The target is the excinuclease UvrABC nuclease subunit from Microbacteriaceae, possibly a single domain of it.

Target sequence: MARPDIPAKPGVYAWFRDGECVYLGKASDLRSRLGTHLGTSLDLSRSTLRSWVAVRELNLDREYTRRRPTVTTAPQVAIVNAWLRSCELTWVVTATKEDAALLEGRLLAAYRPPINVA

Starting binder: QVVAIIAKLKNLKRLLKKKAGGKSSKFHHFFKIFILIAKQFKKAKKSSDSRRQQRIARFLIIVLRVLYELLEEEEEEEEEEEQ

Predicted structure:
């Protein structure tokens, strides 16, 4: 997936799976934040999205809560990344990070995505 | 889906112009956010970037839903204040 088209600007992003919004968030820098969610790091602790996917797809819940950092293997990260690649990522730029926060708040209240609520 | 979003955008813009100055600042603030997102959609359409068009259109559907909910919320608040 191409990543250079994500701007270093504030905005809101959302992940969809089977037509449903499963995770959404805000960023002061979309490129940096989405880079963390889409990265190849074996340390999942920097991304709630990646951590939740690992817990659900790999059954690592208790081991994640006991480790600092949360370190996984390359095959485990590949499963997480395949899951995320099966999703659709949507993002939009806002004028300010405050606008992104306002928009995020209303979207979270309206749609209550399962990863955000968990 | 894209065609339906464009039609809803035009209708909402006309409705807001008609109601300008009479509705809460919360609604007007969200409408400005919505307009910036619609500009991003138009830019993707002009550049023939069909993947980005689809992705923004999905987000526009969500944002449009929020705007309708804000309109309903204001109508409910007005009814409660009349009591």
């Amino acid at each position: 997936m191409a990543r250079p088209d994500i701007p270093a600007k504030p905005g809101v992003y959302a992940w969809f799976r089977d037509g449903e919004c499963v995770y959404l968030g805000k960023a002061s820098d979309l490129r940096s934040r989405l880079g963390t969610h889409l990265g190849t790091s074996l340390d999942l602790s920097r991304s709630t999205l990646r951590s939740w996917v690992a817990v659900r797809e790999l059954n690592l819940d208790r081991e994640y809560t006991r480790r600092r950092p949360t370190v996984t293997t390359a095959p485990q990260v590949a499963i997480v990344n395949a899951w995320l690649r099966s999703c659709e990522l949507t993002w939009v730029v806002t004028a300010t990070k405050e606008d992104a926060a306002l928009l995020e708040g209303r979207l979270l209240a309206a749609y209550r995505p399962p990863i955000n609520v968990a | 889906q894209v065609v339906a979003i464009i039609a809803k955008l035009k209708n909402l813009k006309r409705l807001l112009k008609k109601k300008a100055g009479g509705k809460s600042s919360k609604f007007h603030h969200f409408f400005k956010i919505f307009i910036l997102i619609a500009k991003q959609f138009k830019k993707a359409k002009k550049s023939s970037d069909s993947r980005r068009q689809q992705r923004i259109a999905r987000f526009l559907i969500i944002v449009l839903r929020v705007l309708y909910e804000l309109l309903e919320e204001e109508e409910e608040e007005e009814e409660e204040e009349e009591q």

All structures and outcomes here are predicted by a model, and none has been checked by experiment.

What does p.His29Phe/p.Gln40Phe do to the starting binder?

Prediction: The variant is much less likely to bind, by the model, and is discarded. In the parent, helix 2 rests His29 against target Leu102 and hydrogen-bonds Gln40 to the backbone of target Val93. Phenylalanine cannot make that bond, which may matter, but the variant has no reliable placement to inspect.

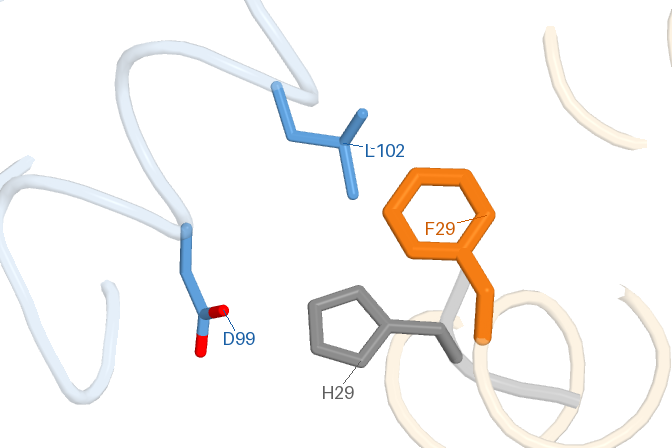
p.His29Phe near target Asp99 and Leu102, with the variant overlaid on the parent's pose (old side chain gray, new orange, target blue). Only one of the repeated predictions is pictured each time, with dashes for its possible hydrogen bonds; the text follows the consensus of the predictions, so the two can differ.

How does p.Arg55Ala/p.Ile56Lys fare in helix 3?

Prediction: Predicted affinity rises, making this the new parent. Position 55 trades target Thr90 for Phe16. Where Ile56 only grazed the target, Lys56 hydrogen-bonds to the backbone of its Trp91, plausibly a better match for an exposed strand. Binder Arg51 and Arg52 also gain salt bridges to target Glu88 and Asp5. Neither mutation can be credited alone.

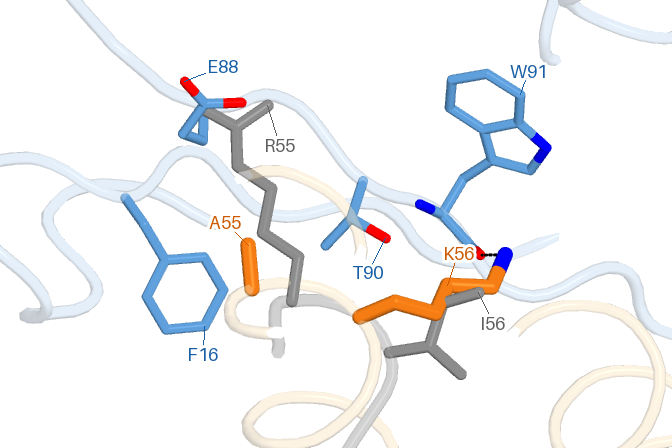
p.Arg55Ala/p.Ile56Lys with target Phe16, Glu88, Thr90 and Trp91, the old binder overlaid on the new pose.

Does p.Val2Glu in helix 1 make a difference?

Prediction: The modelled interaction is about the same, so the parent stays. Neither side chain makes lasting contact with the target.

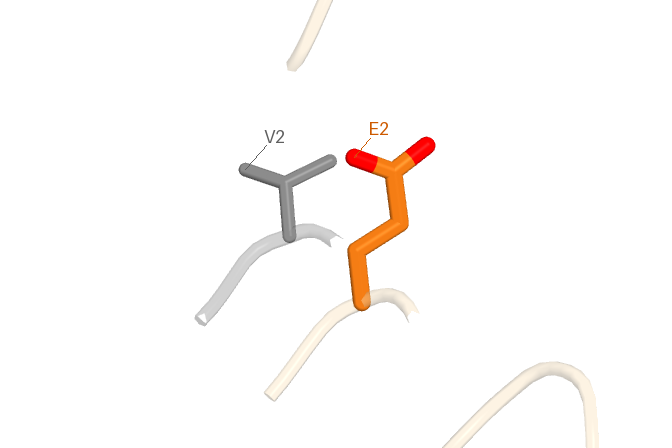
p.Val2Glu, the old binder overlaid on the new pose, with no target residue close enough to draw.

What follows from p.Ala55Phe/p.Arg58Val/p.Ile62Val?

Prediction: Predicted affinity holds roughly level, and the mutations are dropped. Phe55 keeps target Phe16 and adds Glu88. Val58 gives up arginine's contacts with target Phe16, Gly19 and Glu20, while the shorter Val62 keeps target Tyr111 but loses Leu107. Gains and losses may cancel.

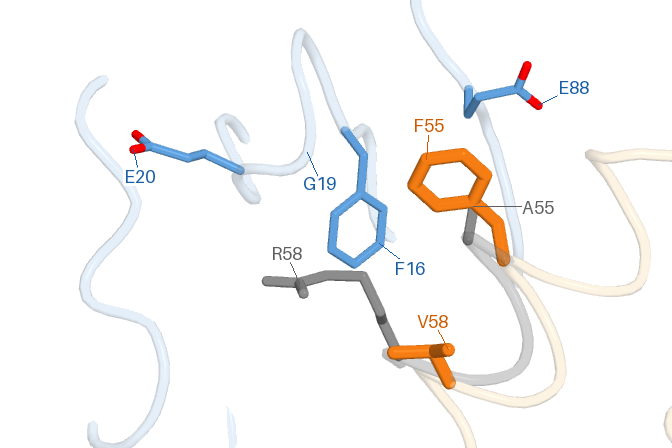
p.Ala55Phe and p.Arg58Val with target Phe16, Gly19, Glu20 and Glu88.

How does the binder respond to p.Leu36Ala/p.Arg52Leu?

Prediction: It is expected to bind about as well, and the parent is retained. Ala36 loses leucine's packing against target Thr94 and Ala95, and Leu52 cannot form the salt bridge to target Asp5. These loop contacts appear dispensable.

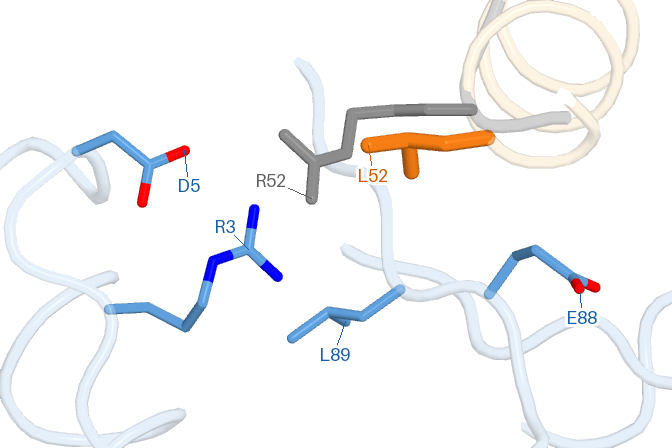
p.Arg52Leu with target Arg3, Asp5, Glu88 and Leu89.

And p.Ile33Val/p.Arg51Met?

Prediction: The modelled interaction gets weaker, so the pair is set aside. The smaller Val33 hardly reaches target Asp99, which isoleucine lay against, and uncharged Met51 loses the salt bridge to target Glu88. Either loss could be responsible.

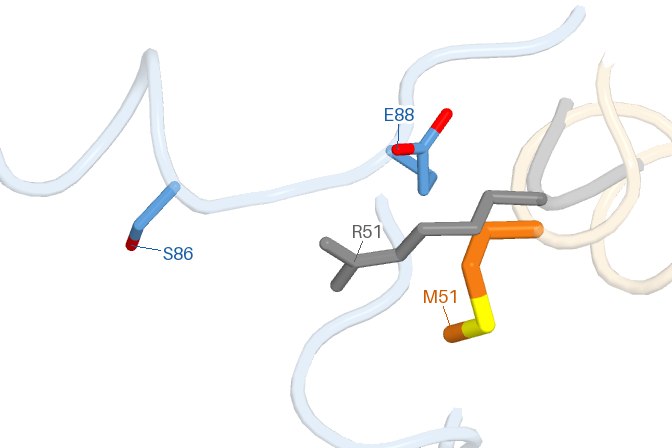
p.Arg51Met with target Ser86 and Glu88.

What happens when p.Val63Ile adds one carbon in helix 3?

Prediction: The variant is expected to be a stronger binder and becomes the parent. Val63 touched target Leu103 and Leu107, whereas Ile63 spans Val92 and Leu107, probably filling the greasy space between strand and helix more fully. Binder His29 and Phe30 also regain contact with target Leu102 and Arg106, respectively.

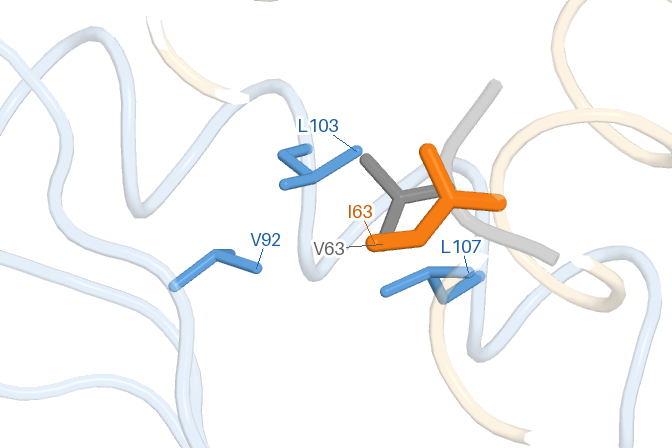
p.Val63Ile with target Val92, Leu103 and Leu107.

What is the effect of p.Glu73Gly, farther along that helix?

Prediction: Predicted affinity falls, and Glu73 stays. Its salt bridge to target Arg106 disappears with the side chain. Glycine also tends to destabilize helices, so the cost may not come from charge alone.

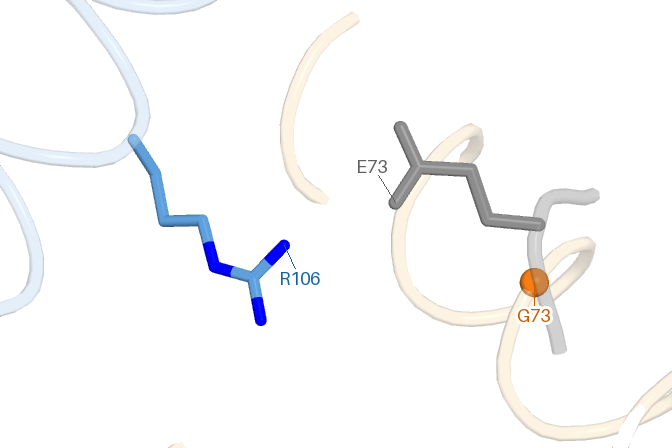
p.Glu73Gly with target Arg106.

How does the conservative pair p.Ile62Leu/p.Val66Ile perform?

Prediction: It is less likely to bind, by the model, and is not kept. Leu62 retains target Tyr111 but loses Phe16, while Ile66 meets target Arg106 and Leu107 just as valine did. Binder His29 and Phe30 lose some packing, suggesting that shape matters even among similar side chains.

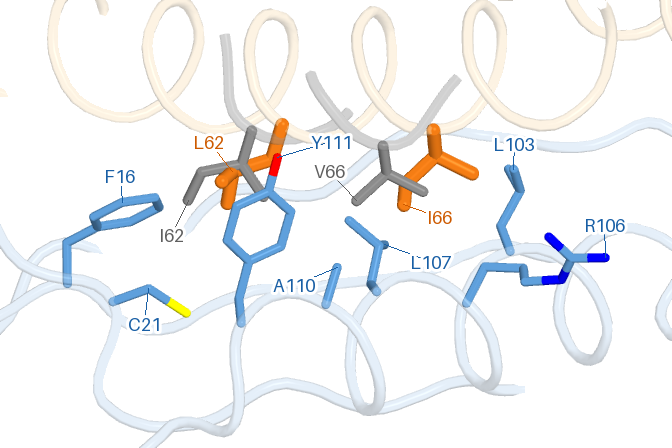
p.Val66Ile and p.Ile62Leu with target Phe16, Cys21, Leu103, Arg106, Leu107, Ala110 and Tyr111.

What comes of p.Arg51His/p.Ile62Thr/p.Glu73Gln?

Prediction: The modelled interaction hardly changes, leaving the parent in place. Position 51 only brushes target Glu88, before and after. Thr62 loses target Phe16 but adds a hydrogen bond to Tyr111. Gln73 gives up the salt bridge to target Arg106, so that bridge seems not to be essential, at least in this combination.

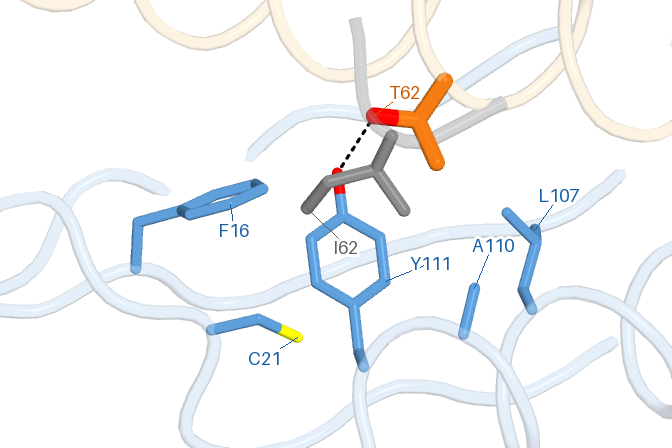
p.Ile62Thr with target Phe16, Cys21, Leu107, Ala110 and Tyr111.

What about p.Arg51His alone?

Prediction: Predicted affinity is essentially unchanged, and Arg51 remains. In this parent it only skims target Glu88, so little is given up when histidine loses contact.

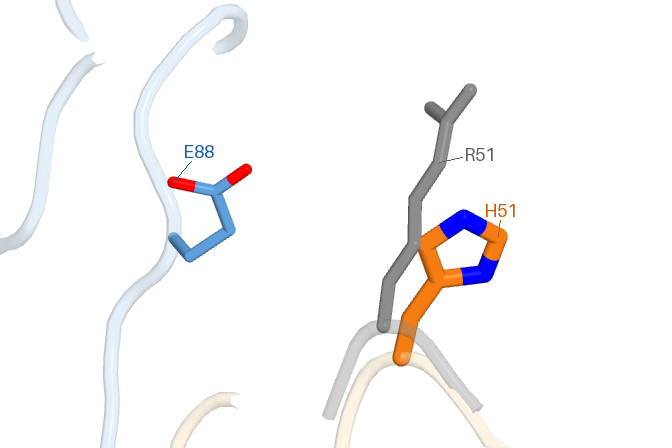
p.Arg51His with target Glu88.

Where does p.His28Lys/p.His29Gln/p.Ile62Met lead?

Prediction: The modelled interaction gets stronger, and all three mutations pass into the new parent. Position 28 stays clear of the target. Gln29 keeps target Leu102 and adds a hydrogen bond to Asp99. Long, flexible Met62 extends isoleucine's contacts with target Phe16 and Tyr111 to Cys21 and Leu24, and binder Arg65 settles against Tyr111. Fuller packing and the new bond may both contribute.

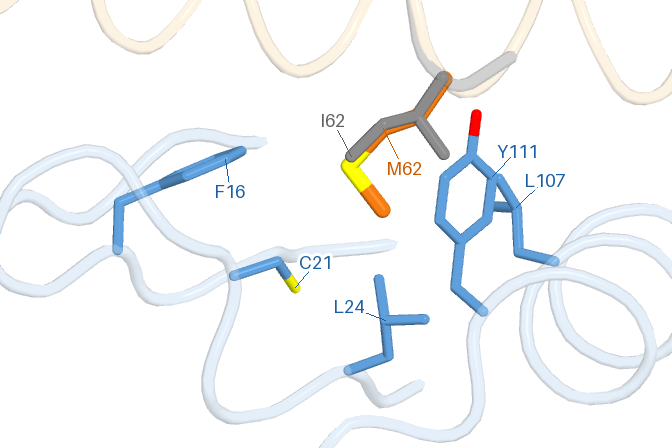
p.Ile62Met with target Phe16, Cys21, Leu24, Leu107 and Tyr111.

How does helix 3 take p.Lys56Tyr/p.Glu69Val/p.Leu70Tyr?

Prediction: Predicted affinity falls sharply, and the parent stands. Tyr56 loses lysine's hydrogen bonds to target Thr90 and the Trp91 backbone. Position 69 remains marginal, and Tyr70 lies against target Arg106 as leucine did. The lost bonds are the clearest suspect, though this step does not isolate them.

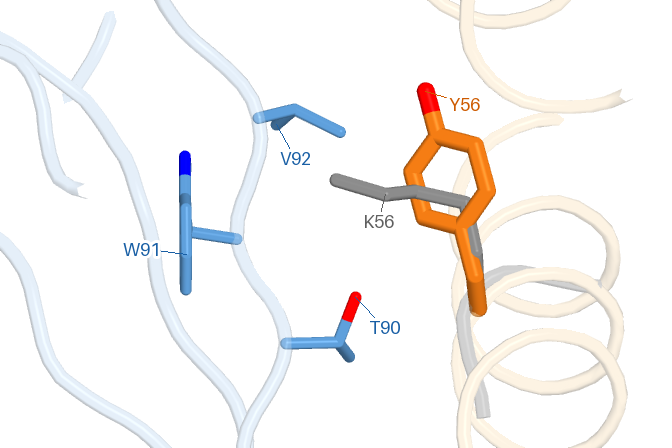
p.Lys56Tyr with target Thr90, Trp91 and Val92.

What does p.Phe30Asp do in helix 2?

Prediction: The result is expected to be a weaker binder, so Phe30 stays. Aspartate forms a salt bridge with target Arg106 but surrenders the ring's packing against Leu102 and Arg106. Binder Gln29 and Gln40 lose contacts too. An exposed charge pair apparently cannot replace that nonpolar cover.

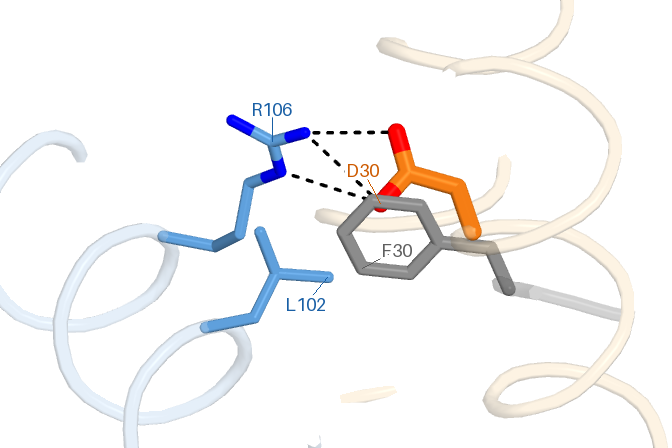
p.Phe30Asp with target Leu102 and Arg106.

How does p.Val66Trp affect the design?

Prediction: The modelled interaction weakens, and valine is retained. Tryptophan adds target Leu103 to the existing Arg106 and Leu107 contacts, but binder Phe30 and Leu70 come away from Arg106, and Met62 from target Leu24. The large ring probably crowds its neighbors.

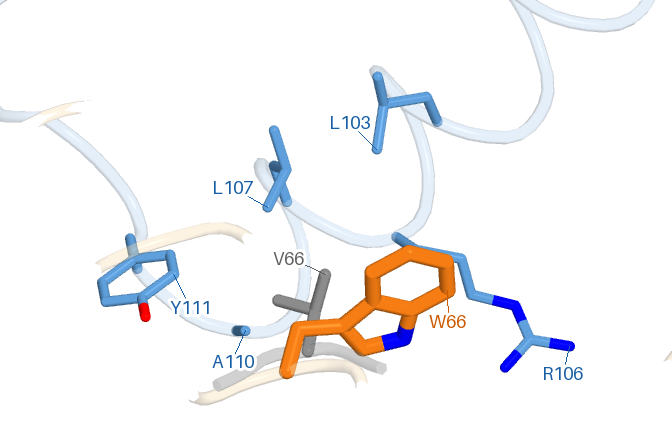
p.Val66Trp with target Leu103, Arg106, Leu107, Ala110 and Tyr111.

What results from p.Gln29His/p.Ile33His/p.Val66Tyr?

Prediction: This variant is far less likely to bind, by the model, and is dropped. His29 still bonds to target Asp99 but leaves Leu102, His33 only grazes Asp99, and Tyr66 swaps target Leu107 for Leu103. Binder Phe30 loses both its partners. Crowding at 66 would fit again, although the histidines may share the cost.

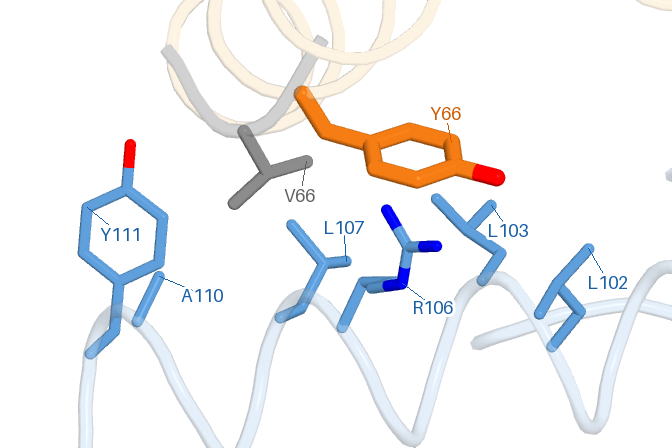
p.Val66Tyr with target Leu102, Leu103, Arg106, Leu107, Ala110 and Tyr111.

What does p.Phe41His/p.Glu73Leu bring?

Prediction: Predicted affinity drops steeply, so neither mutation is kept. Leu73 loses the salt bridge to target Arg106, while position 41 has no steady target contact either way. Since Gln73 was tolerated, the contacts do not explain so large a fall. Phe41 might support the binder's own fold.

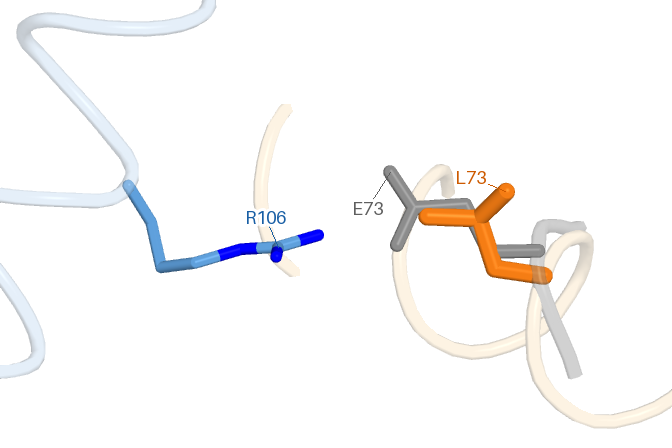
p.Glu73Leu with target Arg106.

How does p.Leu36Tyr/p.Gln40Val/p.Glu69Tyr turn out?

Prediction: It is expected to be a much weaker binder, and the parent is kept. Position 36 shifts from target Thr94 to Val92, and Tyr69 loses glutamate's faint contacts. Val40 forfeits glutamine's packing on target Val92 and Val93 and its bond to the Val93 backbone. As in the first step, losing that bond is a plausible but unproven cause.

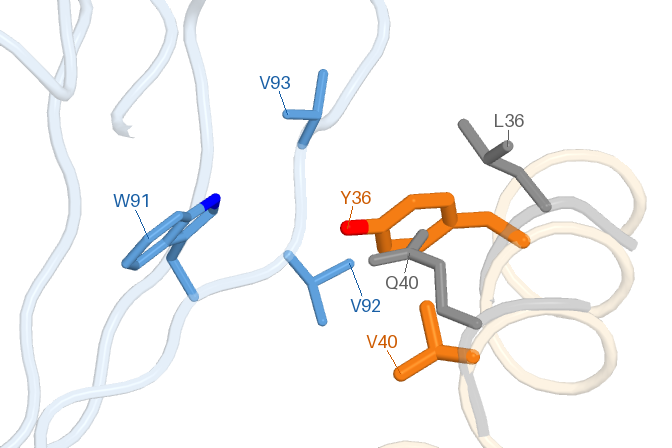
p.Leu36Tyr and p.Gln40Val with target Trp91, Val92 and Val93, the old binder overlaid on the new pose.

The best design overall carries p.His28Lys/p.His29Gln/p.Arg55Ala/p.Ile56Lys/p.Ile62Met/p.Val63Ile. It is expected to be a much stronger binder than the start, and its interface is modelled with confidence.

Final binder: QVVAIIAKLKNLKRLLKKKAGGKSSKFKQFFKIFILIAKQFKKAKKSSDSRRQQAKARFLIMILRVLYELLEEEEEEEEEEEQ

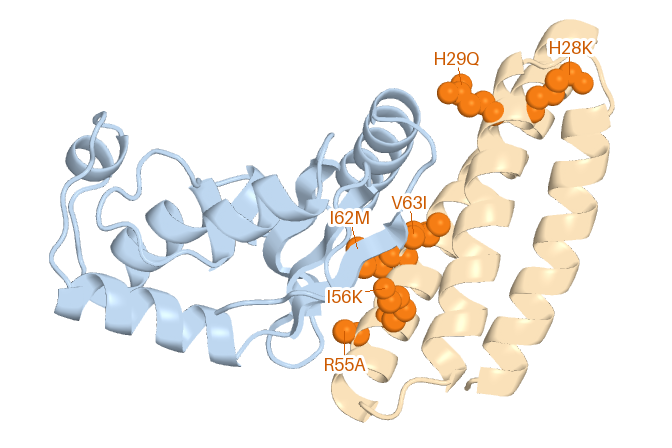
The whole final complex, with the target pale blue, the binder pale orange and side chains that differ from the start as orange spheres.

For this target, the predictions favor a closely fitted nonpolar core between its strands and helix. Binder Phe59, never mutated here, sits at the center, touching target residues that include Val12, Phe16, Val92 and Leu107. Around it they favor isoleucine at 63, a small valine at 66, an aromatic ring at 30 over target Leu102 and Arg106, and probably methionine at 62.

At the edges, they favor polar side chains that can hydrogen-bond: Gln40 and Lys56 to the target's strand backbone, and Gln29 to its Asp99. This evidence comes from combined mutations. Glu73 suits target Arg106, with glutamine apparently tolerated, while binder Leu36 and Arg52 seem less important. The predictions argue against bulky rings at 66, aspartate at 30 and glycine at 73, and more tentatively against replacing Ile33, Gln40, Phe41 or Lys56.